The target is a ribosomal protein eL8/eL30/eS12/Gadd45 domain-containing protein from Acholeplasmataceae.

Target sequence: MEKTSALQVLGLANRANELVLGYDPVLSSIQKNKVKLVLIASDASSKTKDTFSKKCFFYKIEMLVVFTSSELSQALGRKTKIVGIKDQGFGELIKKRIEVK

Starting nanobody, numbered sequentially along the chain: QVQLVESGGGLVQAGGSLRLSCAASERTSSLRWMGWFRQAPGKEREFVAAILLKYGVADYADSVKGRFTISRDNNKNTISLQMNSLKPEDTAVYYCAAKTRPSFISSAEDWDHWGQGTQVTVSS

Predicted complex (target, then binder):
Amino acid sequence: MEKTSALQVLGLANRANELVLGYDPVLSSIQKNKVKLVLIASDASSKTKDTFSKKCFFYKIEMLVVFTSSELSQALGRKTKIVGIKDQGFGELIKKRIEVK
Amino acid sequence: QVQLVESGGGLVQAGGSLRLSCAASERTSSLRWMGWFRQAPGKEREFVAAILLKYGVADYADSVKGRFTISRDNNKNTISLQMNSLKPEDTAVYYCAAKTRPSFISSAEDWDHWGQGTQVTVSS
């Protein structure tokens, strides 16, 4: 239930054009400080998780590993493993729905 | 700087409805969230509902889901809380609150602007 509610917010953020999708676009957006929260699929490779963890840590952007790529893709209507959230408010709401501080 | 003014509280019978309003004085673009907390005598302030002002996306405490609806007024820095199917346990002072800085919305300590409160009393 908590995951479903958070994924619904992710869908809303997508329709509001507040997401960045994909490895290179999200990595670039981290470096440009254009995203406020990064979601990495739980089934992404260890190398991918490590790369984004280091970048998010350096640029002081929070990274979460909560959803599978299947869950993300279903919520967004396209295949994806890496999602950047541009809007601080959507980020805060997603964290609340999965109960992360 | 930001002043929040609540209205609409009062006495109502169980099963009844009330509508609360809260107006913010200025600087709508700097406010991210507005919402409602409540405090019954001898209890801590508890979250009721919040709305992300830019997008109108709402969030609710489990105890009020399906009964309360928060909304924003596009013309003014005003939010409303429509409270339906009221119960005696909804009796409390209701506080309007706002957030301007990034933080979690789940606890009162993360909200930086507060109104004076309005009493809601639900009799059986």

Every structure and binding effect described here is a computer prediction, not a measurement.

What does V57->L + S103->N do to the starting nanobody?

V57 in the binder's CDR2 rests against target L12, F90 and L93, while S103 in CDR3 makes a backbone hydrogen bond to target E92. The pair is computed to be unfavorable, so the starting design stays. The new complex cannot be modelled reliably. Leucine may crowd the hydrophobic patch, or asparagine may suit the loop less well, but the two effects cannot be separated.

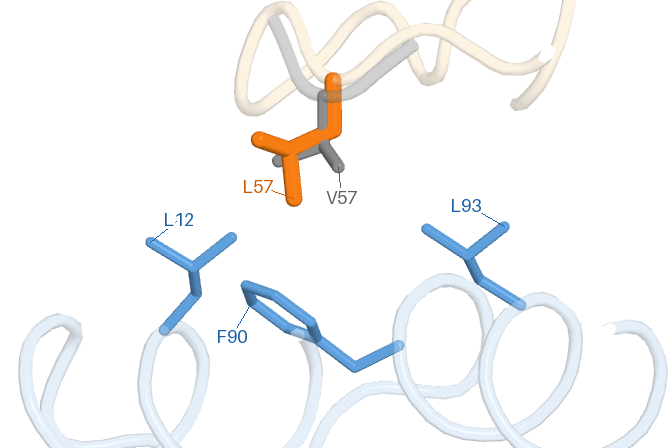
V57->L is shown with the old side chain in gray, the new one in orange, and target L12, F90 and L93 in blue. Throughout, dashed lines are the polar contacts of just the one model drawn; only those that persist from model to model count as bonds in the text.

How does the binder fare with Y55->K + F104->Y?

Y55 in CDR2 touches target A16, E18, D87 and F90 and hydrogen bonds to E18. F104 in CDR3 lies against target K95, V100 and K101. This design is computed to be strongly unfavorable and is dropped. It has no dependable binding mode. Although lysine could pair with the acidic residues, it probably cannot replace a ring against A16 and F90, and the hydroxyl added at 104 may also contribute.

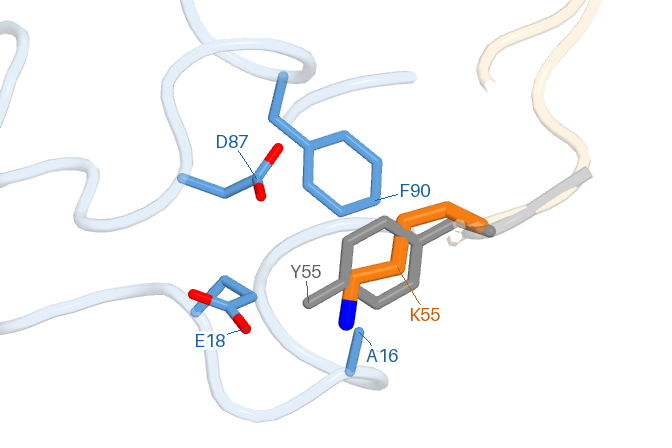
Y55->K is laid onto the earlier design's pose beside target A16, E18, D87 and F90.

What comes of W33->H + P102->R?

W33 in CDR1 covers target G89 and L93 and hydrogen bonds to E92, and P102 in CDR3 meets target Q88. Together the substitutions are computed to be strongly unfavorable, and neither is kept. The binder's placement becomes uncertain. Histidine offers the target helix less nonpolar surface, and arginine removes proline's restraint on the loop, so either could be responsible.

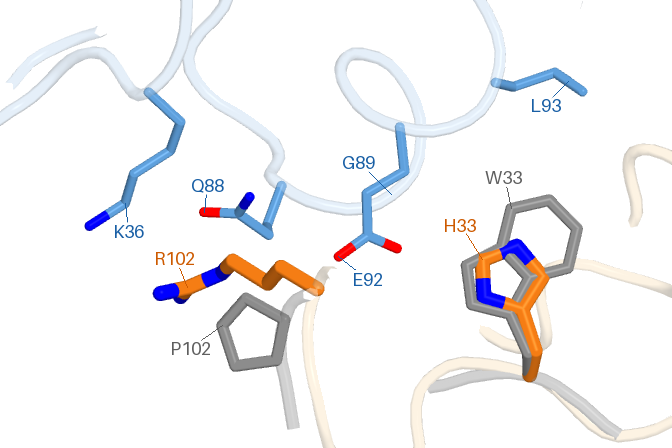
W33->H + P102->R is overlaid on the earlier pose near target Q88, G89, E92 and L93.

What about D59->H on its own?

D59 in CDR2 touches target L93 and K96 and forms salt bridges with K96 and R97. Replacing it is computed to be strongly unfavorable, and the aspartate stays. No trustworthy complex emerges. The likely reason is that a bulkier, mostly neutral histidine cannot balance those neighboring positive charges.

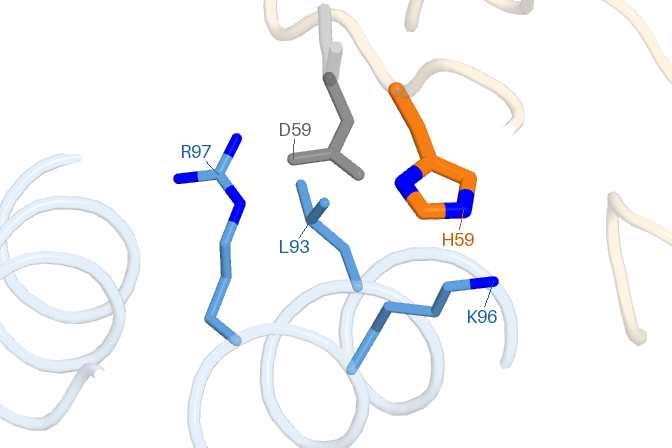
D59->H appears with target L93, K96 and R97.

How does S107->T affect the design?

S107 in CDR3 has no lasting contact with the target. The substitution is computed to be about neutral and is not carried forward. Threonine makes no steady contact either, so its extra methyl group presumably has little to help or hinder.

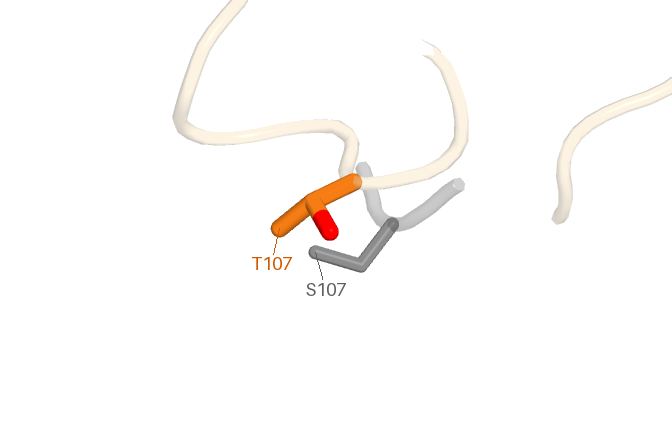
S107->T is shown with no target residue near enough to draw.

What happens with I105->L?

I105 in CDR3 leans on target K96. This change is computed to be favorable, and it gives the new best design so far. Leucine keeps K96 and also reaches target L93, although binder F104 loses touch with target V100 and K101. Moving the side chain's branch farther from the backbone probably lets the same nonpolar volume fit the helix better.

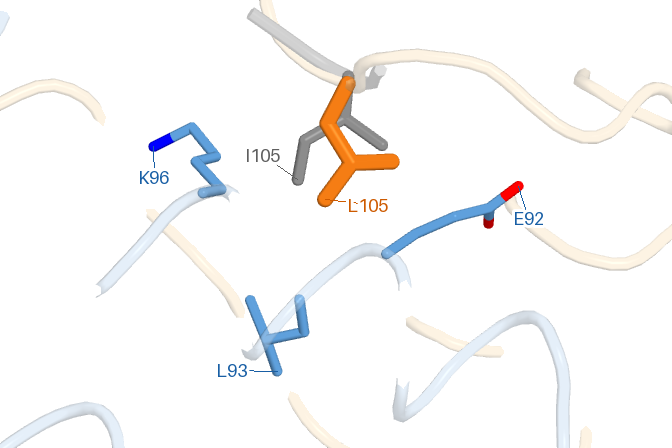
I105->L is drawn beside target E92, L93 and K96.

With L105 in place, what does S106->T do?

S106 in CDR3 only grazes target K96. Threonine here is computed to be unfavorable, so serine is retained. T106 sits more fully against K96, but binder L105 loses its contact with target L93. The branched side chain may nudge its neighbor out of position, which suggests that a gained contact has to be weighed against changes around it.

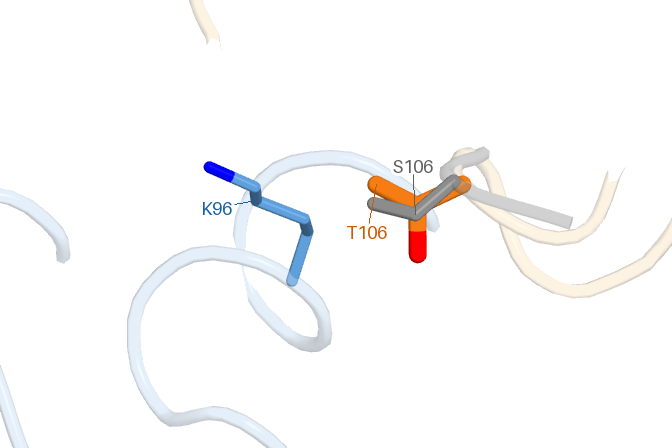
S106->T is shown next to target K96.

What is the effect of L105->Y?

In the best design so far, binder L105 contacts target L93 and K96. The substitution is computed to be strongly unfavorable and is discarded. Tyrosine lies against target G89, E92 and L93, with a backbone hydrogen bond to E92, and the whole binder shifts. Binder R32 leaves target Q88, G89 and E92 for salt bridges with E18 and D87, while binder Y55 picks up target L12. The ring seems too large for the original arrangement, and the new contacts apparently do not compensate.

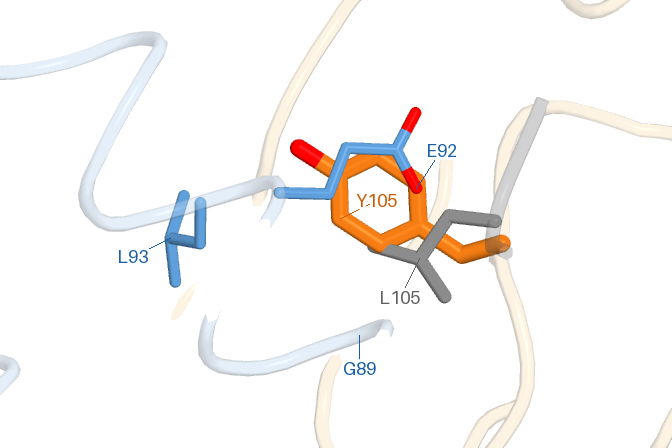
L105->Y is shown with target G89, E92 and L93, the old binder laid onto the new pose.

And how does L52->K + L105->Y turn out?

L52 in CDR2 sits on target G89 and F90, and binder L105 on target L93 and K96. Against the best design so far, the pair is computed to be strongly unfavorable, and both leucines stay. The model gives no reliable arrangement. Tyrosine was already costly alone, so lysine's share is unclear, though a charge would plausibly be hard to bury beside F90.

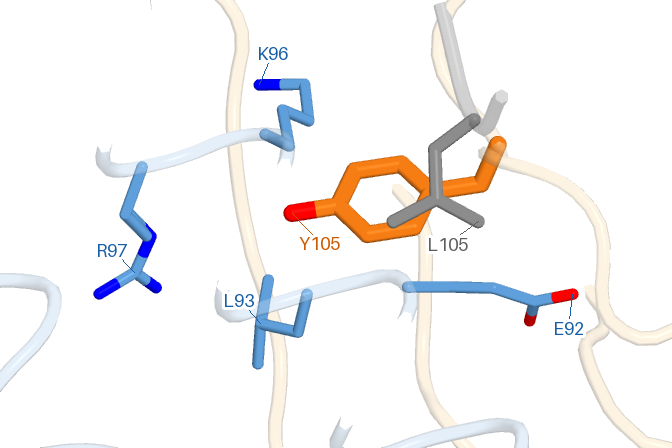
L105->Y is superimposed on the earlier pose with target E92, L93, K96 and R97.

What follows from L52->V + Y55->R?

Both CDR2 residues touch target F90, with L52 also meeting G89, and Y55 meeting A16 and hydrogen bonding to E18. The result is computed to be strongly unfavorable and is set aside. Its contacts cannot be assigned with confidence. Valine may fall short of the helix, and flexible, charged arginine may be a poor stand-in for the tyrosine ring.

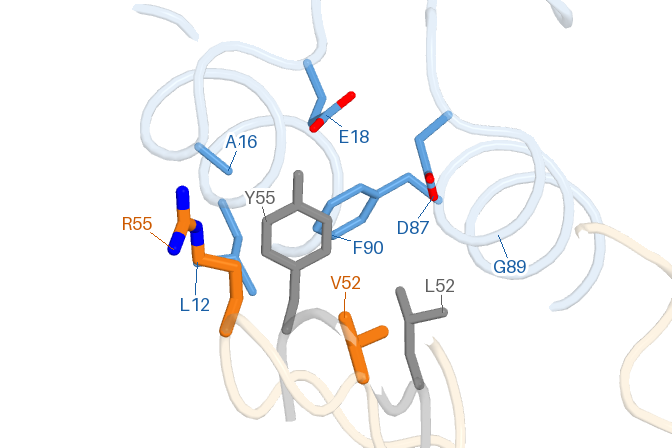
L52->V + Y55->R appears among target L12, A16, E18, D87, G89 and F90.

How does the design respond to S103->G?

Binder S103 engages target E92 through a backbone hydrogen bond. Glycine is computed to be favorable and joins L105 in the best design so far. The hydrogen bond survives without the serine side chain, and binder V57 regains the contact with target L93 that it had at the start. Glycine's wider range of backbone angles may let CDR3 settle more comfortably, though the local contacts alone do not explain the gain.

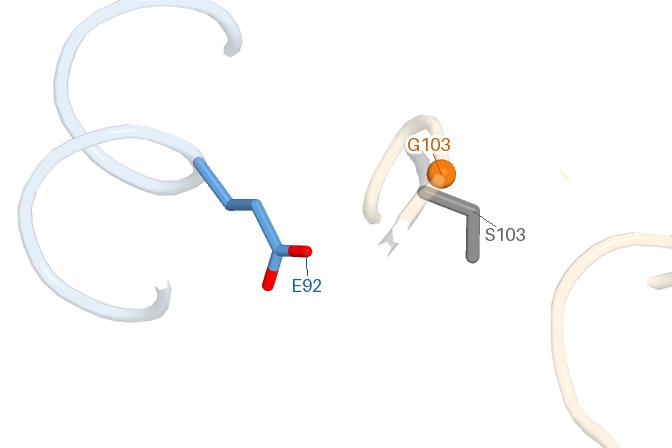
S103->G is drawn with target E92.

Where does D59->P + L105->P lead?

At this stage binder D59 touches target L93 and forms salt bridges with K96 and R97, while binder L105 rests on K96. The double substitution is computed to be strongly unfavorable and is not adopted. No well-defined complex results. Losing the negative charge is a likely cause, as with histidine at 59, and either proline could also distort the backbone.

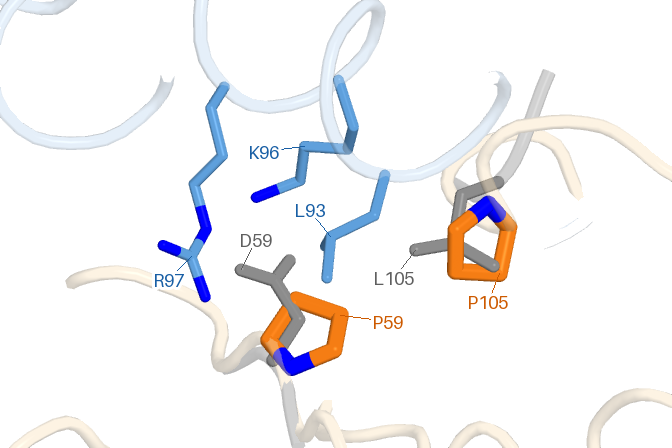
D59->P + L105->P is laid onto the earlier pose by target L93, K96 and R97.

What does Y55->I change?

Binder Y55 lies against target A16, E18 and F90 and hydrogen bonds to E18. Isoleucine is computed to be strongly unfavorable, so tyrosine remains. I55 touches target A13 and F90, with no bond to E18, and the binder moves. Its W33 trades target E92 and L93 for D87 and F90, and its R32 leaves target Q88 to pair with E18. Hydrophobicity alone seems insufficient here, and tyrosine's flat ring and hydroxyl probably help set the binder's position.

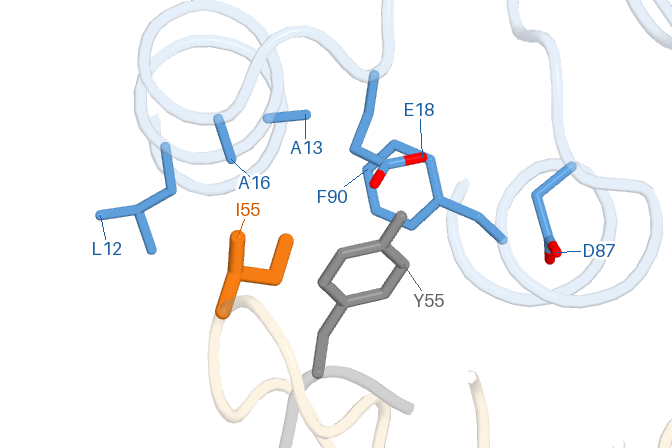
Y55->I is shown among target L12, A13, A16, E18, D87 and F90.

What results from R32->N + W33->F?

In CDR1, R32 touches target Q88 and G89 and forms a salt bridge with E92, while W33 covers G89 and L93 and hydrogen bonds to E92. The pair is computed to be favorable, and both substitutions enter the best design so far. N32 only brushes target Q88, G89 and E92, whereas F33 lies against G89, E92 and L93. Elsewhere, binder L52 gains target L93, and framework Y60 gains a backbone hydrogen bond to target K96. Smaller side chains may let the helix seat more snugly, outweighing the lost polar bonds, but neither substitution can be credited alone.

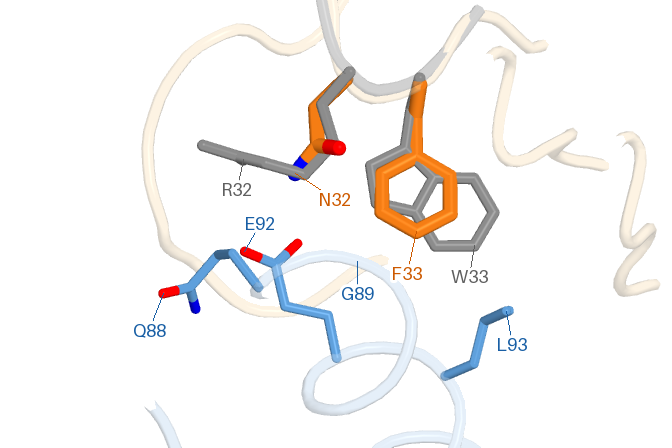
R32->N + W33->F appears with target Q88, G89, E92 and L93.

How does F33->S compare?

Binder F33 spans target G89, E92 and L93. Serine in its place is computed to be strongly unfavorable, and phenylalanine is kept. The binder no longer has a clear predicted position. A small polar side chain probably leaves a gap over G89, which has no side chain of its own to fill it.

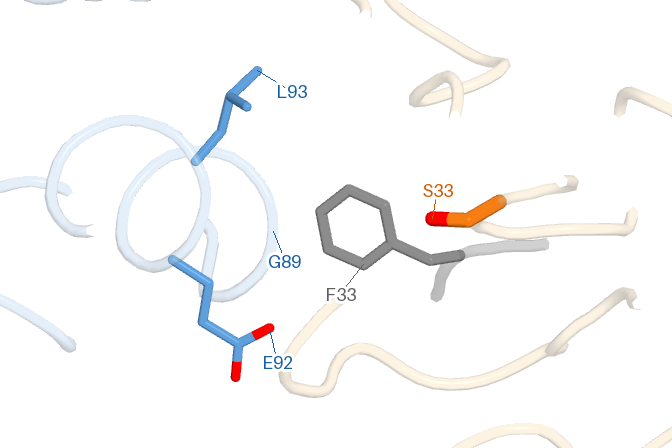
F33->S is drawn beside target G89, E92 and L93.

What if the substitutions are F33->D + P102->L?

Binder F33 again starts against target G89, E92 and L93, with binder P102 against Q88. This combination is computed to be strongly unfavorable and goes no further. The modelled complex is too uncertain to interpret. Aspartate removes the ring and may repel target E92, while losing proline could loosen CDR3.

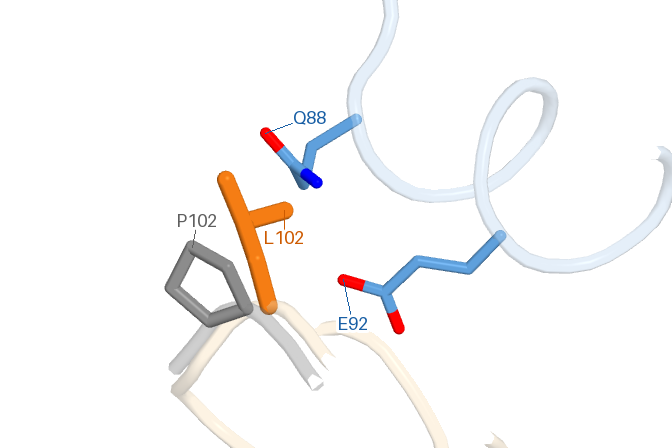
P102->L is overlaid on the earlier pose near target Q88 and E92.

What does L105->F bring?

Binder L105 contacts target L93 and K96. The change is computed to be strongly unfavorable, so leucine stays. Phenylalanine keeps those partners and adds target E92, but framework F47 loses target K96 and binder F104 loses target V100. As with tyrosine, an aromatic ring here seems to make room for itself at the expense of other contacts.

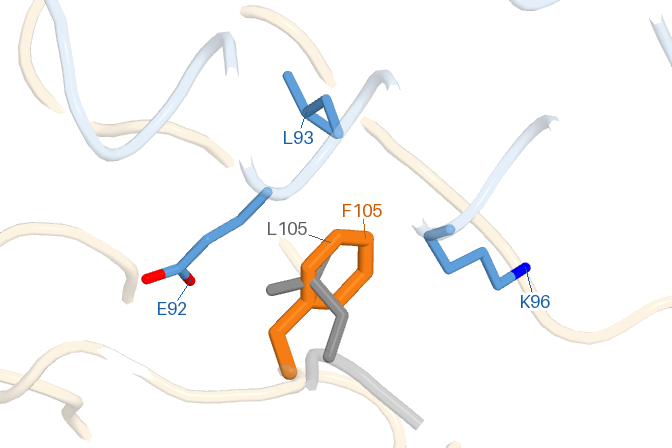
L105->F is shown with target E92, L93 and K96.

Which design is best overall?

It carries R32->N + W33->F + S103->G + I105->L. It is computed to be far more favorable than the starting nanobody, and its interface is predicted with confidence.

Final sequence: QVQLVESGGGLVQAGGSLRLSCAASERTSSLNFMGWFRQAPGKEREFVAAILLKYGVADYADSVKGRFTISRDNNKNTISLQMNSLKPEDTAVYYCAAKTRPGFLSSAEDWDHWGQGTQVTVSS

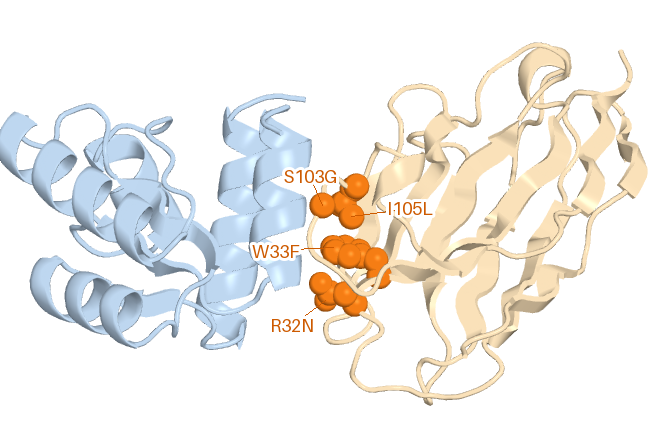
The whole final complex is shown with the target in pale blue, the binder in pale orange, and the side chains that differ from the start as orange spheres.

What does this target want from a binder?

The predictions favor closely fitted nonpolar side chains along the target helix at G89, F90 and L93. The binder supplies these through an aromatic F33 and aliphatic L52, V57 and L105. At its edges, binder P102 meets target Q88, F47 meets K96, and F104 reaches K96 and the tail from E99 to K101.

Around that core, the predictions favor complementary polar groups, especially an acidic residue at binder 59 for target K96 and R97, and tyrosine at binder 55 for target A16, E18 and F90. Binder K54 and K99 form salt bridges with target E18 and E92 respectively, though neither is varied. Backbone hydrogen bonds link binder A58, Y60 and G103 to target R97, K96 and E92 in turn. Glycine is preferred to serine at 103, while N32 is supported only alongside F33.

On the binder, the predictions argue against aromatic rings at 105, a small polar residue at 33, threonine at 106, and giving up either the tyrosine at 55 or the negative charge at 59.